# Designing a minibinder against a blue copper domain

The target is a blue (type 1) copper domain-containing protein from Pseudomonadota, and the sequence here may be just one domain of it. The binder is a helical miniprotein of 63 residues.

Target sequence: MKPTNAALLIFIGSSFFSVAYGHGEEKHSEPREYDAVKTEFGSYEPTLVPDRTIEIGMSDNMRFTPSAIQVTAGEKIKFVLTNNGALKHEFVLGTPESLKDHAAMMIKFPNMEHEEPYMAHVSPGKSMDIVWQFSESGSFEFGCLLPGHFDAGMKGILAVK

Starting binder: SLYDSLSDGEKTTVRLMAESPAIRREYIEQGLENSPEARKILALYEATKREYRRQHIAPELEQ

In silico complex, binder last:
């Protein structure tokens, strides 16, 4: 007798296969389609469907609102990032160390990169979103790594429980 | 003074511009790119920066 029932996860495979190609058609103007990425603070997949949305405001006072966020391990989050200021702002997910390393790298290579699935660069008065999955419990951070912004306190805490 | 009449948010903006050359340069660039909001903030900073420095920077450091 088989537990061929475990192989019935095939229906799951069929489901997300259909979803995957349905979401790819409107990217030409905004390239939010990335290859799969795995990091110590979570992961991205092209077929990722968020469980819920968290709205985050960014201001020229160098603050995120809210600046402390809690999610559950395994959750898939859509962050809607709104820039309410006159300056450009950035949202970068990471760890305290990865953000520090990223900031140091941008000092050395200021035009090195603009687009990763775990970050958004938001122009004044605009909104952008990212979708991310938090795989494991931990204490993570987010920040704006533009010159002067992080040092002025533009960062937040993201707890995965 | 004009500085004393500012909102908390406006005072924070003046402090950031006084203490961060990078943030100040960003406002200048946005004002040159025709941002009325950035130009208003720059004018506010210029009108208040001396009083800010007097209140928040020790006399020995204001040379």
């Amino acid at each position: 007798m088989k537990p061929t029932n475990a192989a019935l996860l095939i229906f799951i495979g069929s489901s997300f296969f259909s979803v995957a190609y349905g979401h790819g058609e409107e990217k030409h103007s905004e390239p939010r389609e990335y290859d799969a990425v795995k990091t110590e603070f979570g992961s991205y997949e092209p077929t990722l469907v968020p469980d819920r949305t968290i709205e985050i405001g960014m201001s020229d006072n160098m603050r995120f609102t809210p600046s402390a966020i809690q999610v559950t391990a395994g959750e898939k989050i859509k962050f809607v990032l709104t820039n309410n200021g006159a300056l450009k702002h950035e949202f970068v997910l990471g760890t305290p160390e990865s953000l520090k390393d990223h900031a140091a790298m941008m000092i050395k290579f200021p035009n090195m990169e603009h687009e990763e699935p775990y970050m958004a660069h938001v122009s004044p008065g605009k909104s952008m979103d990212i979708v991310w999955q938090f795989s494991e419990s931990g204490s993570f951070e987010f920040g704006c790594l533009l010159p002067g912004h992080f040092d002025a306190g533009m960062k937040g805490i993201l707890a995965v429980k | 003074s004009l500085y004393d009449s500012l909102s908390d948010g406006e005072k924070t903006t003046v402090r950031l511009m006084a203490e961060s050359p990078a943030i100040r340069r960003e406002y200048i660039e946005q004002g040159l790119e025709n941002s009325p909001e950035a130009r208003k903030i720059l004018a506010l900073y210029e009108a208040t920066k001396r009083e800010y420095r007097r209140q928040h920077i020790a006399p020995e450091l204001e040379q």

The site is built mostly from target loops, which supply Asp60, Asn61, Ala86, Leu87, Lys88, Pro124, Pro147 and Gly148. A strand contributes Met62, and His149 and Ala152 are helical. Every structure and binding outcome here is computed from models of the complex, and none is measured.

At the start, the binder's first helix rests Thr12 on the target's Asn61, and Leu16 on Asn61 and Met62. Its second helix meets the target through Ala22, Ile23, Glu26 and Tyr27. Each variant is made from the best design so far, the template, and compared with it.

## Isoleucine 23 to valine, glutamate 37 to aspartate

The binder's Ile23 lies against the target's Met62, Gly148 and His149, while Glu37, in the third helix, grazes target Ala86. Shortening both is predicted to impair binding severely.

The binder shifts: Val23 now meets the target's Ile107, Pro147 and Gly148, Asp37 meets Asp60 and Asn61, and the first helix loses its hold on Asn61 and Met62. The second helix picks up contacts with target Pro110 and Pro147, which apparently do not compensate. Either mutation could be responsible.

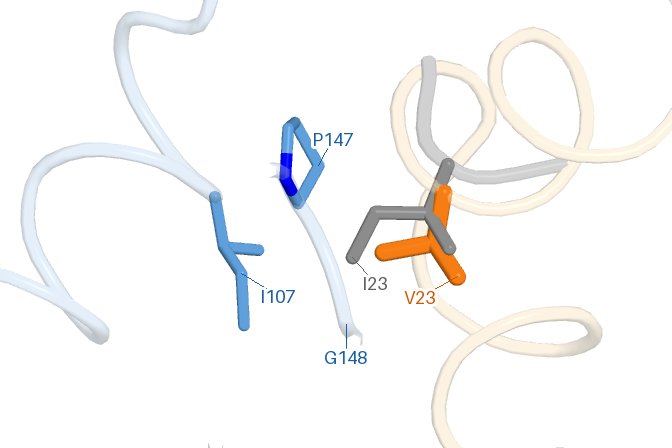
Isoleucine 23 to valine near target Ile107, Pro147 and Gly148, with the old binder laid onto the new pose (old side chain gray, new orange, target residues blue). In every panel, a dashed line is a polar contact in that particular model; the text follows the consensus of the predictions, so the two can differ.

## Tyrosine 27 to phenylalanine, glutamine 30 to asparagine

On the second helix, Tyr27 rests on the target's Leu87, and Gln30 brushes Ala86, Leu87 and Pro124. With both mutations the modelled interaction gets weaker.

Phe27 keeps Leu87 and touches target Asp60, while Asn30 stays marginal. Further along, binder Ala22 loses Pro147 and Ile23 loses His149. The missing hydroxyl or the shorter amide may alter how the helix sits.

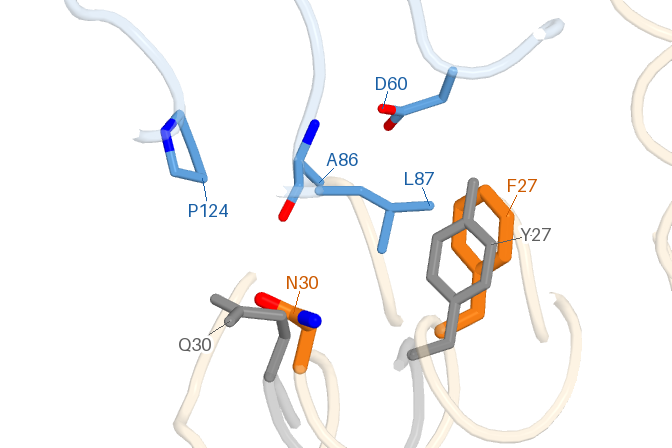
Tyrosine 27 to phenylalanine and glutamine 30 to asparagine, beside target Asp60, Ala86, Leu87 and Pro124.

## Glutamine 30 to leucine

This variant changes only Gln30, with its light touch on the target's Ala86, Leu87 and Pro124. Predicted binding is essentially unchanged, and the template stays.

The pose moves, but Leu30 still only skims Ala86 and Leu87, so the added hydrophobicity seems to find little to bury against.

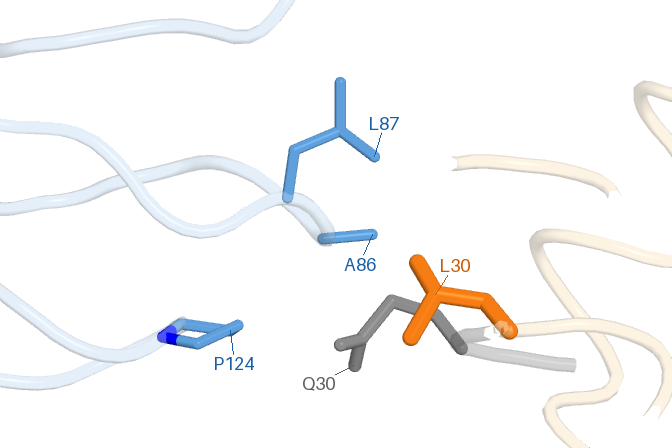
Glutamine 30 to leucine, with target Ala86, Leu87 and Pro124.

## Glutamate 26 to tyrosine

The binder's Glu26 lies against the target's Leu87 and His149 and hydrogen bonds to the histidine. Tyrosine here makes a far poorer predicted binder.

The model no longer places the binder reliably, so there are no new contacts to read. A rigid ring is plausibly too bulky for a space that suits a slender polar side chain.

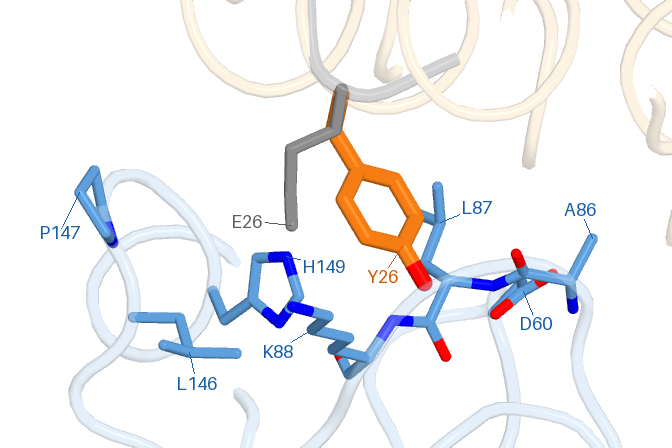
Glutamate 26 to tyrosine, laid onto the template's pose, near target Leu87, Pro147 and His149.

## Threonine 13 to isoleucine, tyrosine 27 to tryptophan

Thr13, in the binder's first helix, has no consistent contact, whereas Tyr27 sits on target Leu87. The pair is expected to hurt binding badly.

No dependable pose emerges. The larger indole may not fit beside Leu87, though the mutation at 13 cannot be excluded as a cause.

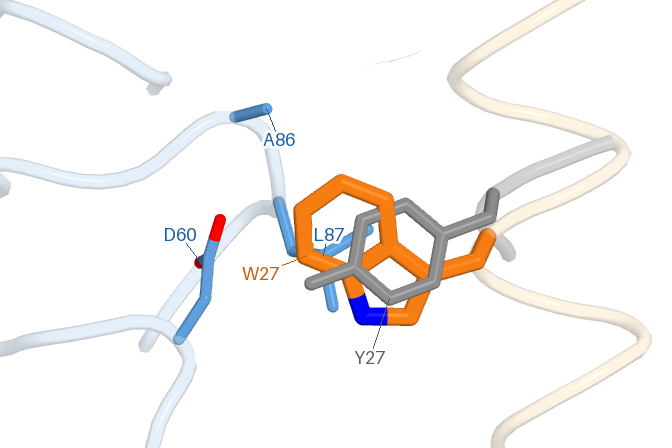
Tyrosine 27 to tryptophan, laid onto the template's pose, with target Asp60, Ala86 and Leu87.

## Threonine 12 to serine, tyrosine 27 to isoleucine

Both positions touch the target, Thr12 at Asn61 and Tyr27 at Leu87. The modelled interaction gets much weaker, and the binder's placement becomes uncertain.

Serine gives up a methyl group and isoleucine the flat ring, so thinner packing at two points is a reasonable guess at the cause.

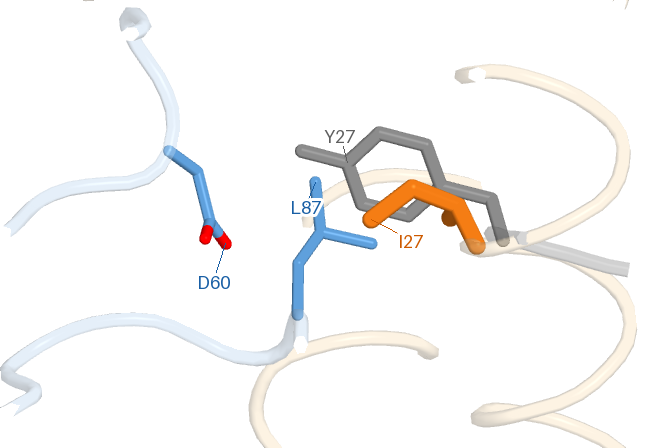
Tyrosine 27 to isoleucine, next to target Asp60 and Leu87.

## Glutamate 37 to asparagine, alanine 38 to isoleucine

These neighbours in the binder's third helix only graze the target's Ala86. Mutating them together is predicted to impair binding greatly.

The complex has no convincing pose, which such faint contacts do not explain. Both new residues favor helices less than the old ones, so the damage may lie within the binder.

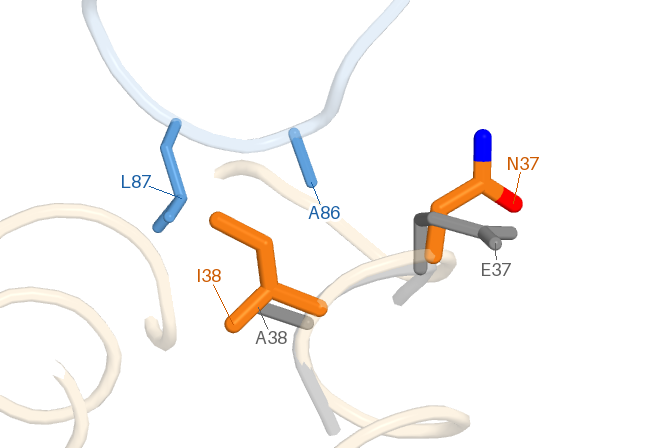
Glutamate 37 to asparagine and alanine 38 to isoleucine, laid onto the template's pose, near target Ala86 and Leu87.

## Glutamate 26 to asparagine, serine 35 to leucine

Glu26 makes the hydrogen bond to target His149, and Ser35, in the loop after the binder's second helix, brushes target Ala86. This variant is a much poorer predicted binder.

Again the model cannot settle on a pose. Asparagine may be too short to reach His149, and leucine may suit the loop poorly, but the two effects cannot be separated.

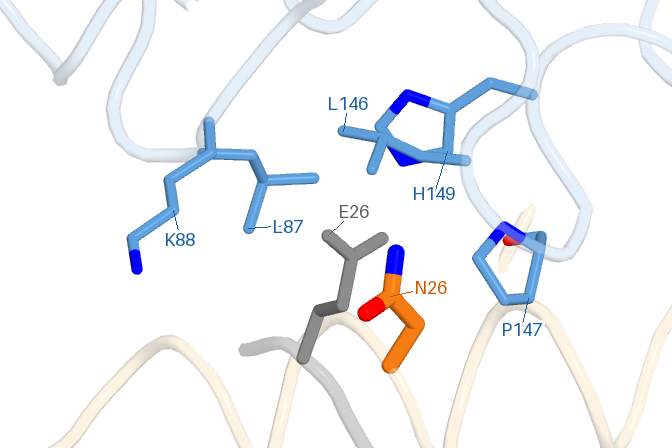
Glutamate 26 to asparagine, laid onto the template's pose, with target Leu87, Pro147 and His149.

## Glutamate 26 to glutamine

Here Glu26, which contacts the target's Leu87 and His149, keeps its length and loses its charge. The mutation is predicted to improve binding, and this variant becomes the template.

Gln26 no longer leans on Leu87, but it retains the packing and hydrogen bond with His149 and adds a hydrogen bond to the backbone of target Pro147. A proline backbone offers only its carbonyl, an acceptor. An amide can donate to it and a charged carboxylate cannot, which probably accounts for the gain.

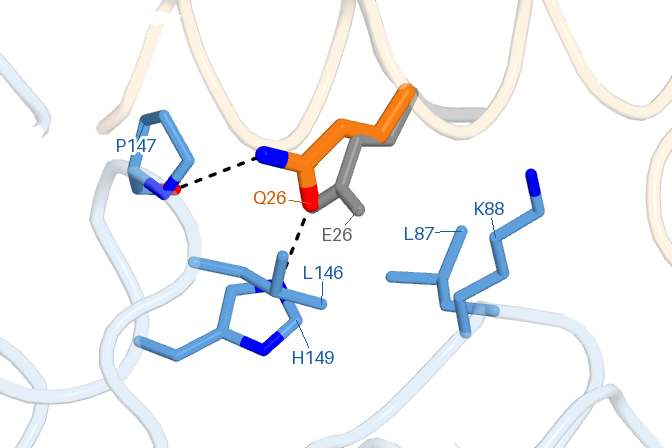
Glutamate 26 to glutamine, among target Leu87, Lys88, Leu146, Pro147 and His149.

## Serine 20 to asparagine, glutamine 55 to arginine

Ser20, in a binder loop, just reaches target Gly148, and Gln55, in the third helix, has no lasting contact. The modelled interaction is about as strong with these mutations, and neither is kept.

Asn20 remains marginal and Arg55 finds no partner, as one would expect of positions outside the main interface.

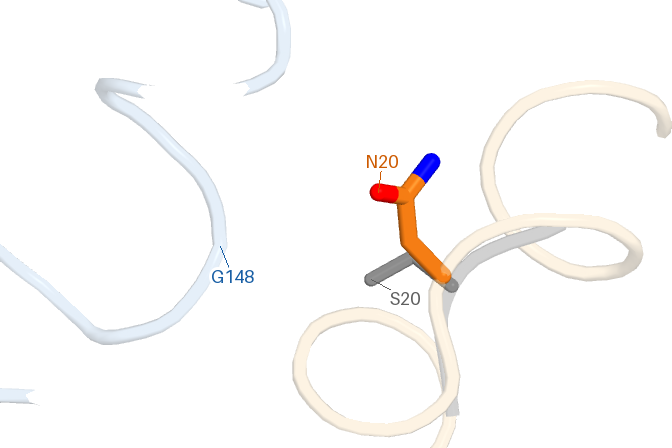
Serine 20 to asparagine, beside target Gly148.

## Glycine 31 to threonine, serine 35 to asparagine

In the current template, neither Gly31 in the second helix nor Ser35 in the loop holds a steady contact with the target. The pair is expected to help binding, and both mutations carry forward with Gln26.

Asn35 hydrogen bonds to the backbone of target Ala86, perhaps because it reaches further than serine. Thr31 makes no regular contact, but replacing glycine could steady the helix, so the credit remains shared.

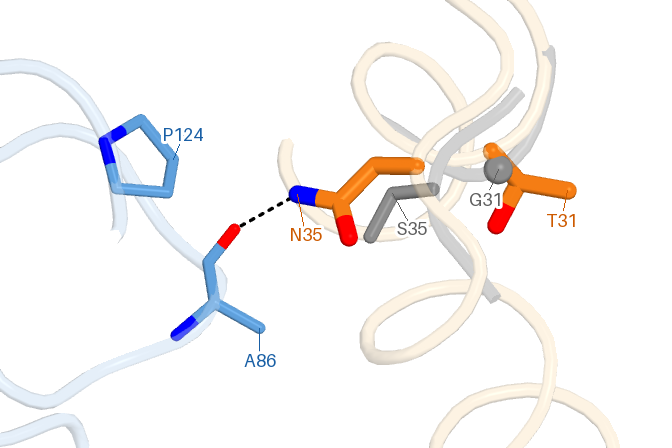
Serine 35 to asparagine and glycine 31 to threonine, with target Ala86 and Pro124.

## Glutamine 26 to glutamate

This mutation restores the original acid where Gln26 bonds to the target's His149 and Pro147 backbone. The modelled interaction gets weaker, so glutamine stays.

Glu26 keeps His149 and returns to Leu87 but loses the Pro147 bond. Binder Gln30, which in this template rests on Leu87, loses that contact, while Thr13 gains a hydrogen bond to target Asn61. Glutamine is thus preferred in two backgrounds, supporting the idea that a donor matters here.

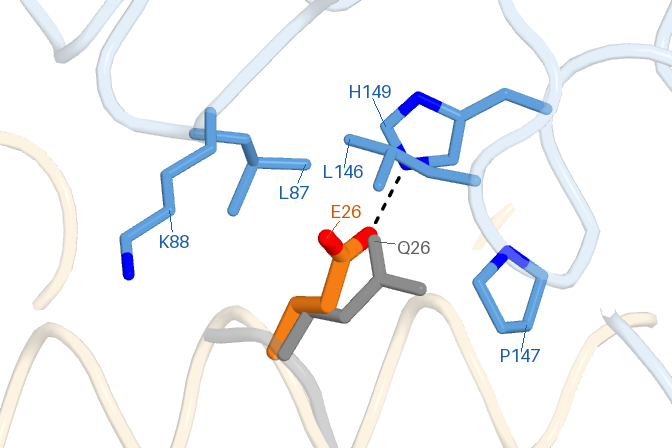
Glutamine 26 to glutamate, near target Leu87, Pro147 and His149.

## Glutamine 30 to asparagine

The template's Gln30 lies against target Leu87, and this variant shortens it by one methylene. That is predicted to impair binding sharply.

Asn30 only brushes the target's Ala86, Leu87 and Pro124. Reach appears to matter, and asparagine is also a poorer helix former. Leucine, which favors helices, was tolerated here, although in the starting design, where this contact was faint.

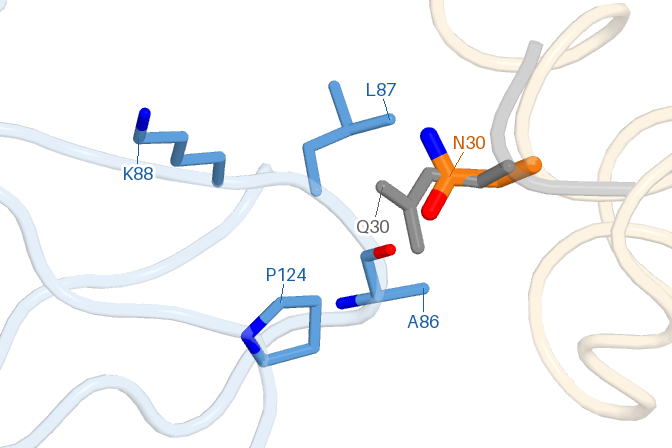
Glutamine 30 to asparagine, with target Ala86, Leu87, Lys88 and Pro124.

## Isoleucine 23 to tyrosine, isoleucine 41 to lysine

Ile23 fills the space by the target's Met62, Gly148 and His149, and Ile41, in the third helix, skims Asp60 and Ala86. The result is a far poorer predicted binder, with no trustworthy pose.

Tyrosine may overfill that space, or lysine may disturb the binder's own packing. Taken with the valine variant, this suggests a narrow size range at 23, though neither mutation was tested alone.

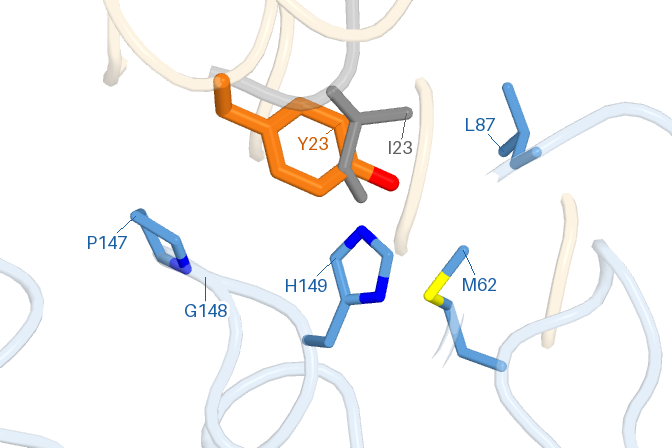
Isoleucine 23 to tyrosine, beside target Met62, Leu87, Pro147, Gly148 and His149.

## Glutamine 30 to isoleucine, glutamate 33 to aspartate

Gln30 rests on the target's Leu87, and Glu33, further along the same helix, is in glancing contact with Lys88. These mutations are expected to hurt binding substantially.

Ile30 moves onto Ala86 and Asp33 loses touch with the target. Binder Gln26 stops packing against His149, Asn35 loses its backbone bond, and Arg15 comes near the like-charged target Arg63. The shorter side chains may reseat the helix, spreading the cost across the interface.

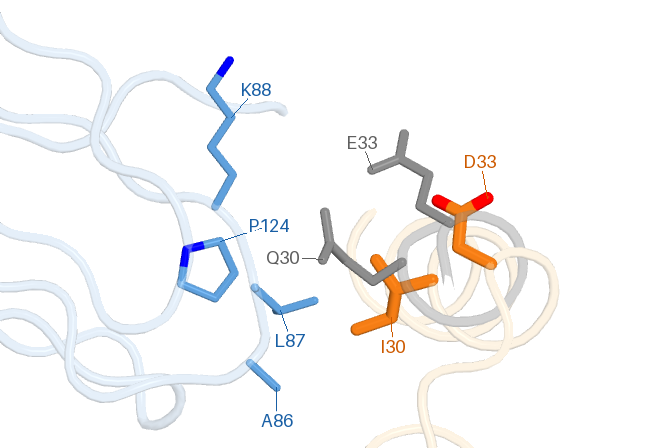
Glutamine 30 to isoleucine and glutamate 33 to aspartate, near target Ala86, Leu87, Lys88 and Pro124.

## Glutamate 62 to glutamine

Glu62, at the binder's C-terminal end, has no stable contact with the target. Removing its charge leaves predicted binding about the same, and the template is retained.

Gln62 has no partner either. The swap that is expected to help at 26 presumably needs a suitable acceptor nearby.

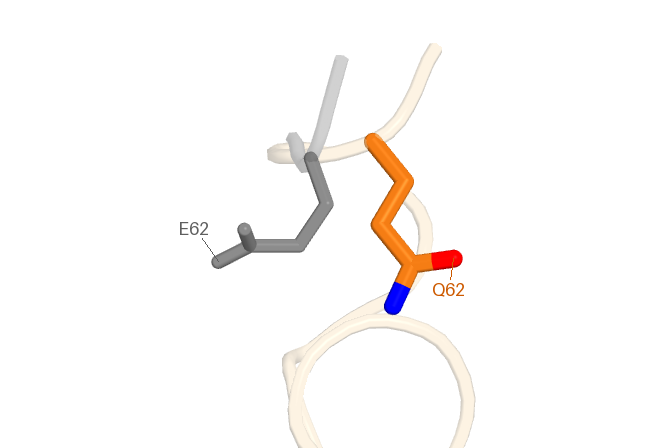
Glutamate 62 to glutamine, with no target residue close enough to be drawn.

## Glutamine 26 to methionine, glutamate 37 to aspartate

Gln26 bonds to the target's Pro147 backbone and His149, while Glu37 grazes Ala86. With this pair the modelled interaction gets far weaker, and the pose is ill defined.

Methionine has similar reach but cannot replace the amide's hydrogen bonds. However, Asp37 also appeared in the valine 23 variant and may share the blame.

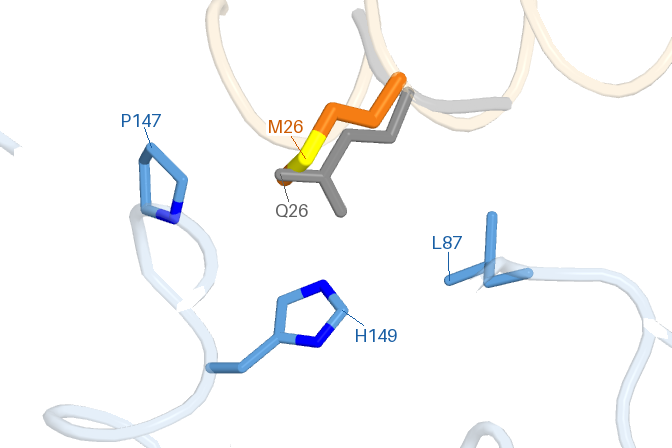
Glutamine 26 to methionine, with target Leu87, Pro147 and His149.

## Tyrosine 27 to valine, asparagine 35 to aspartate

In this template Tyr27 both covers target Leu87 and hydrogen bonds to Asp60, and Asn35 bonds to the Ala86 backbone. The mutations are predicted to impair binding heavily.

Val27 keeps only Leu87, and Asp35 merely brushes Ala86 and Pro124. Binder Gln26 gives up its Pro147 bond and His149 packing and, with Gln30, bonds to the backbone of target Lys88, while Glu37 settles on Ala86. Removing two hydrogen-bond donors probably lets the interface rearrange less favorably.

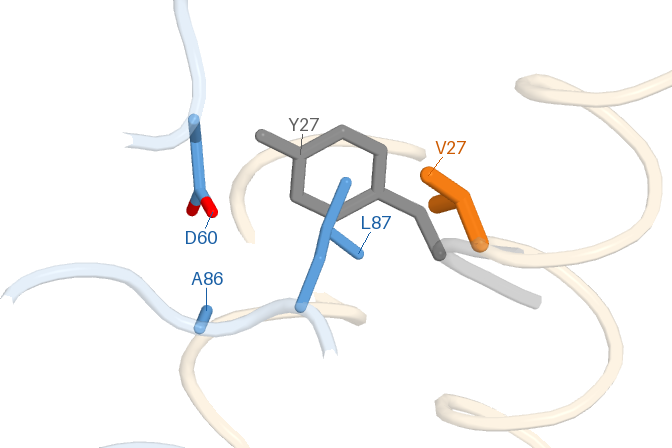
Tyrosine 27 to valine, near target Asp60, Ala86 and Leu87.

## What the target asks of a binder

The best design carries glutamate 26 to glutamine, glycine 31 to threonine and serine 35 to asparagine. It is a far better predicted binder than the start, and its interface is modelled with confidence.

Final binder: SLYDSLSDGEKTTVRLMAESPAIRRQYIEQTLENNPEARKILALYEATKREYRRQHIAPELEQ

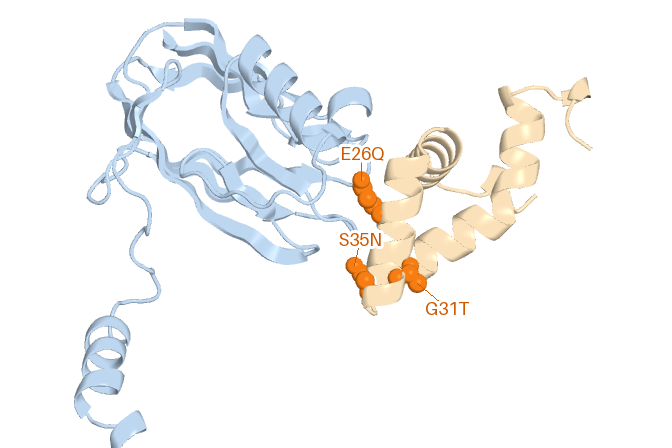
The final complex, with the target pale blue, the binder pale orange and the side chains that differ from the start as orange spheres.

The predictions favor a binder whose second helix carries most of the interface. Ala22 meets the target's Pro147, and a medium-sized aliphatic residue, Ile23, fits against Met62, Gly148 and His149. From the first helix, Thr12 and Leu16 add packing around target Asn61 and Met62.

Around this packing, the models favor neutral hydrogen-bond donors with the right reach. The clearest case is binder Gln26, bridging the target's His149 and Pro147 backbone. Tyr27 offers a ring to target Leu87 and a hydroxyl to Asp60, Gln30 also reaches Leu87, and Asn35, introduced with Thr31, bonds to the Ala86 backbone.

The firmest things to avoid are glutamate or tyrosine at binder position 26 and asparagine at 30. Resizing Ile23, replacing Tyr27, putting an acid at 35 and shortening Glu37 also look unfavorable in the predictions, although each comes only from paired mutations. The changes tried at 20, 55 and 62, on or beyond the rim, make little predicted difference.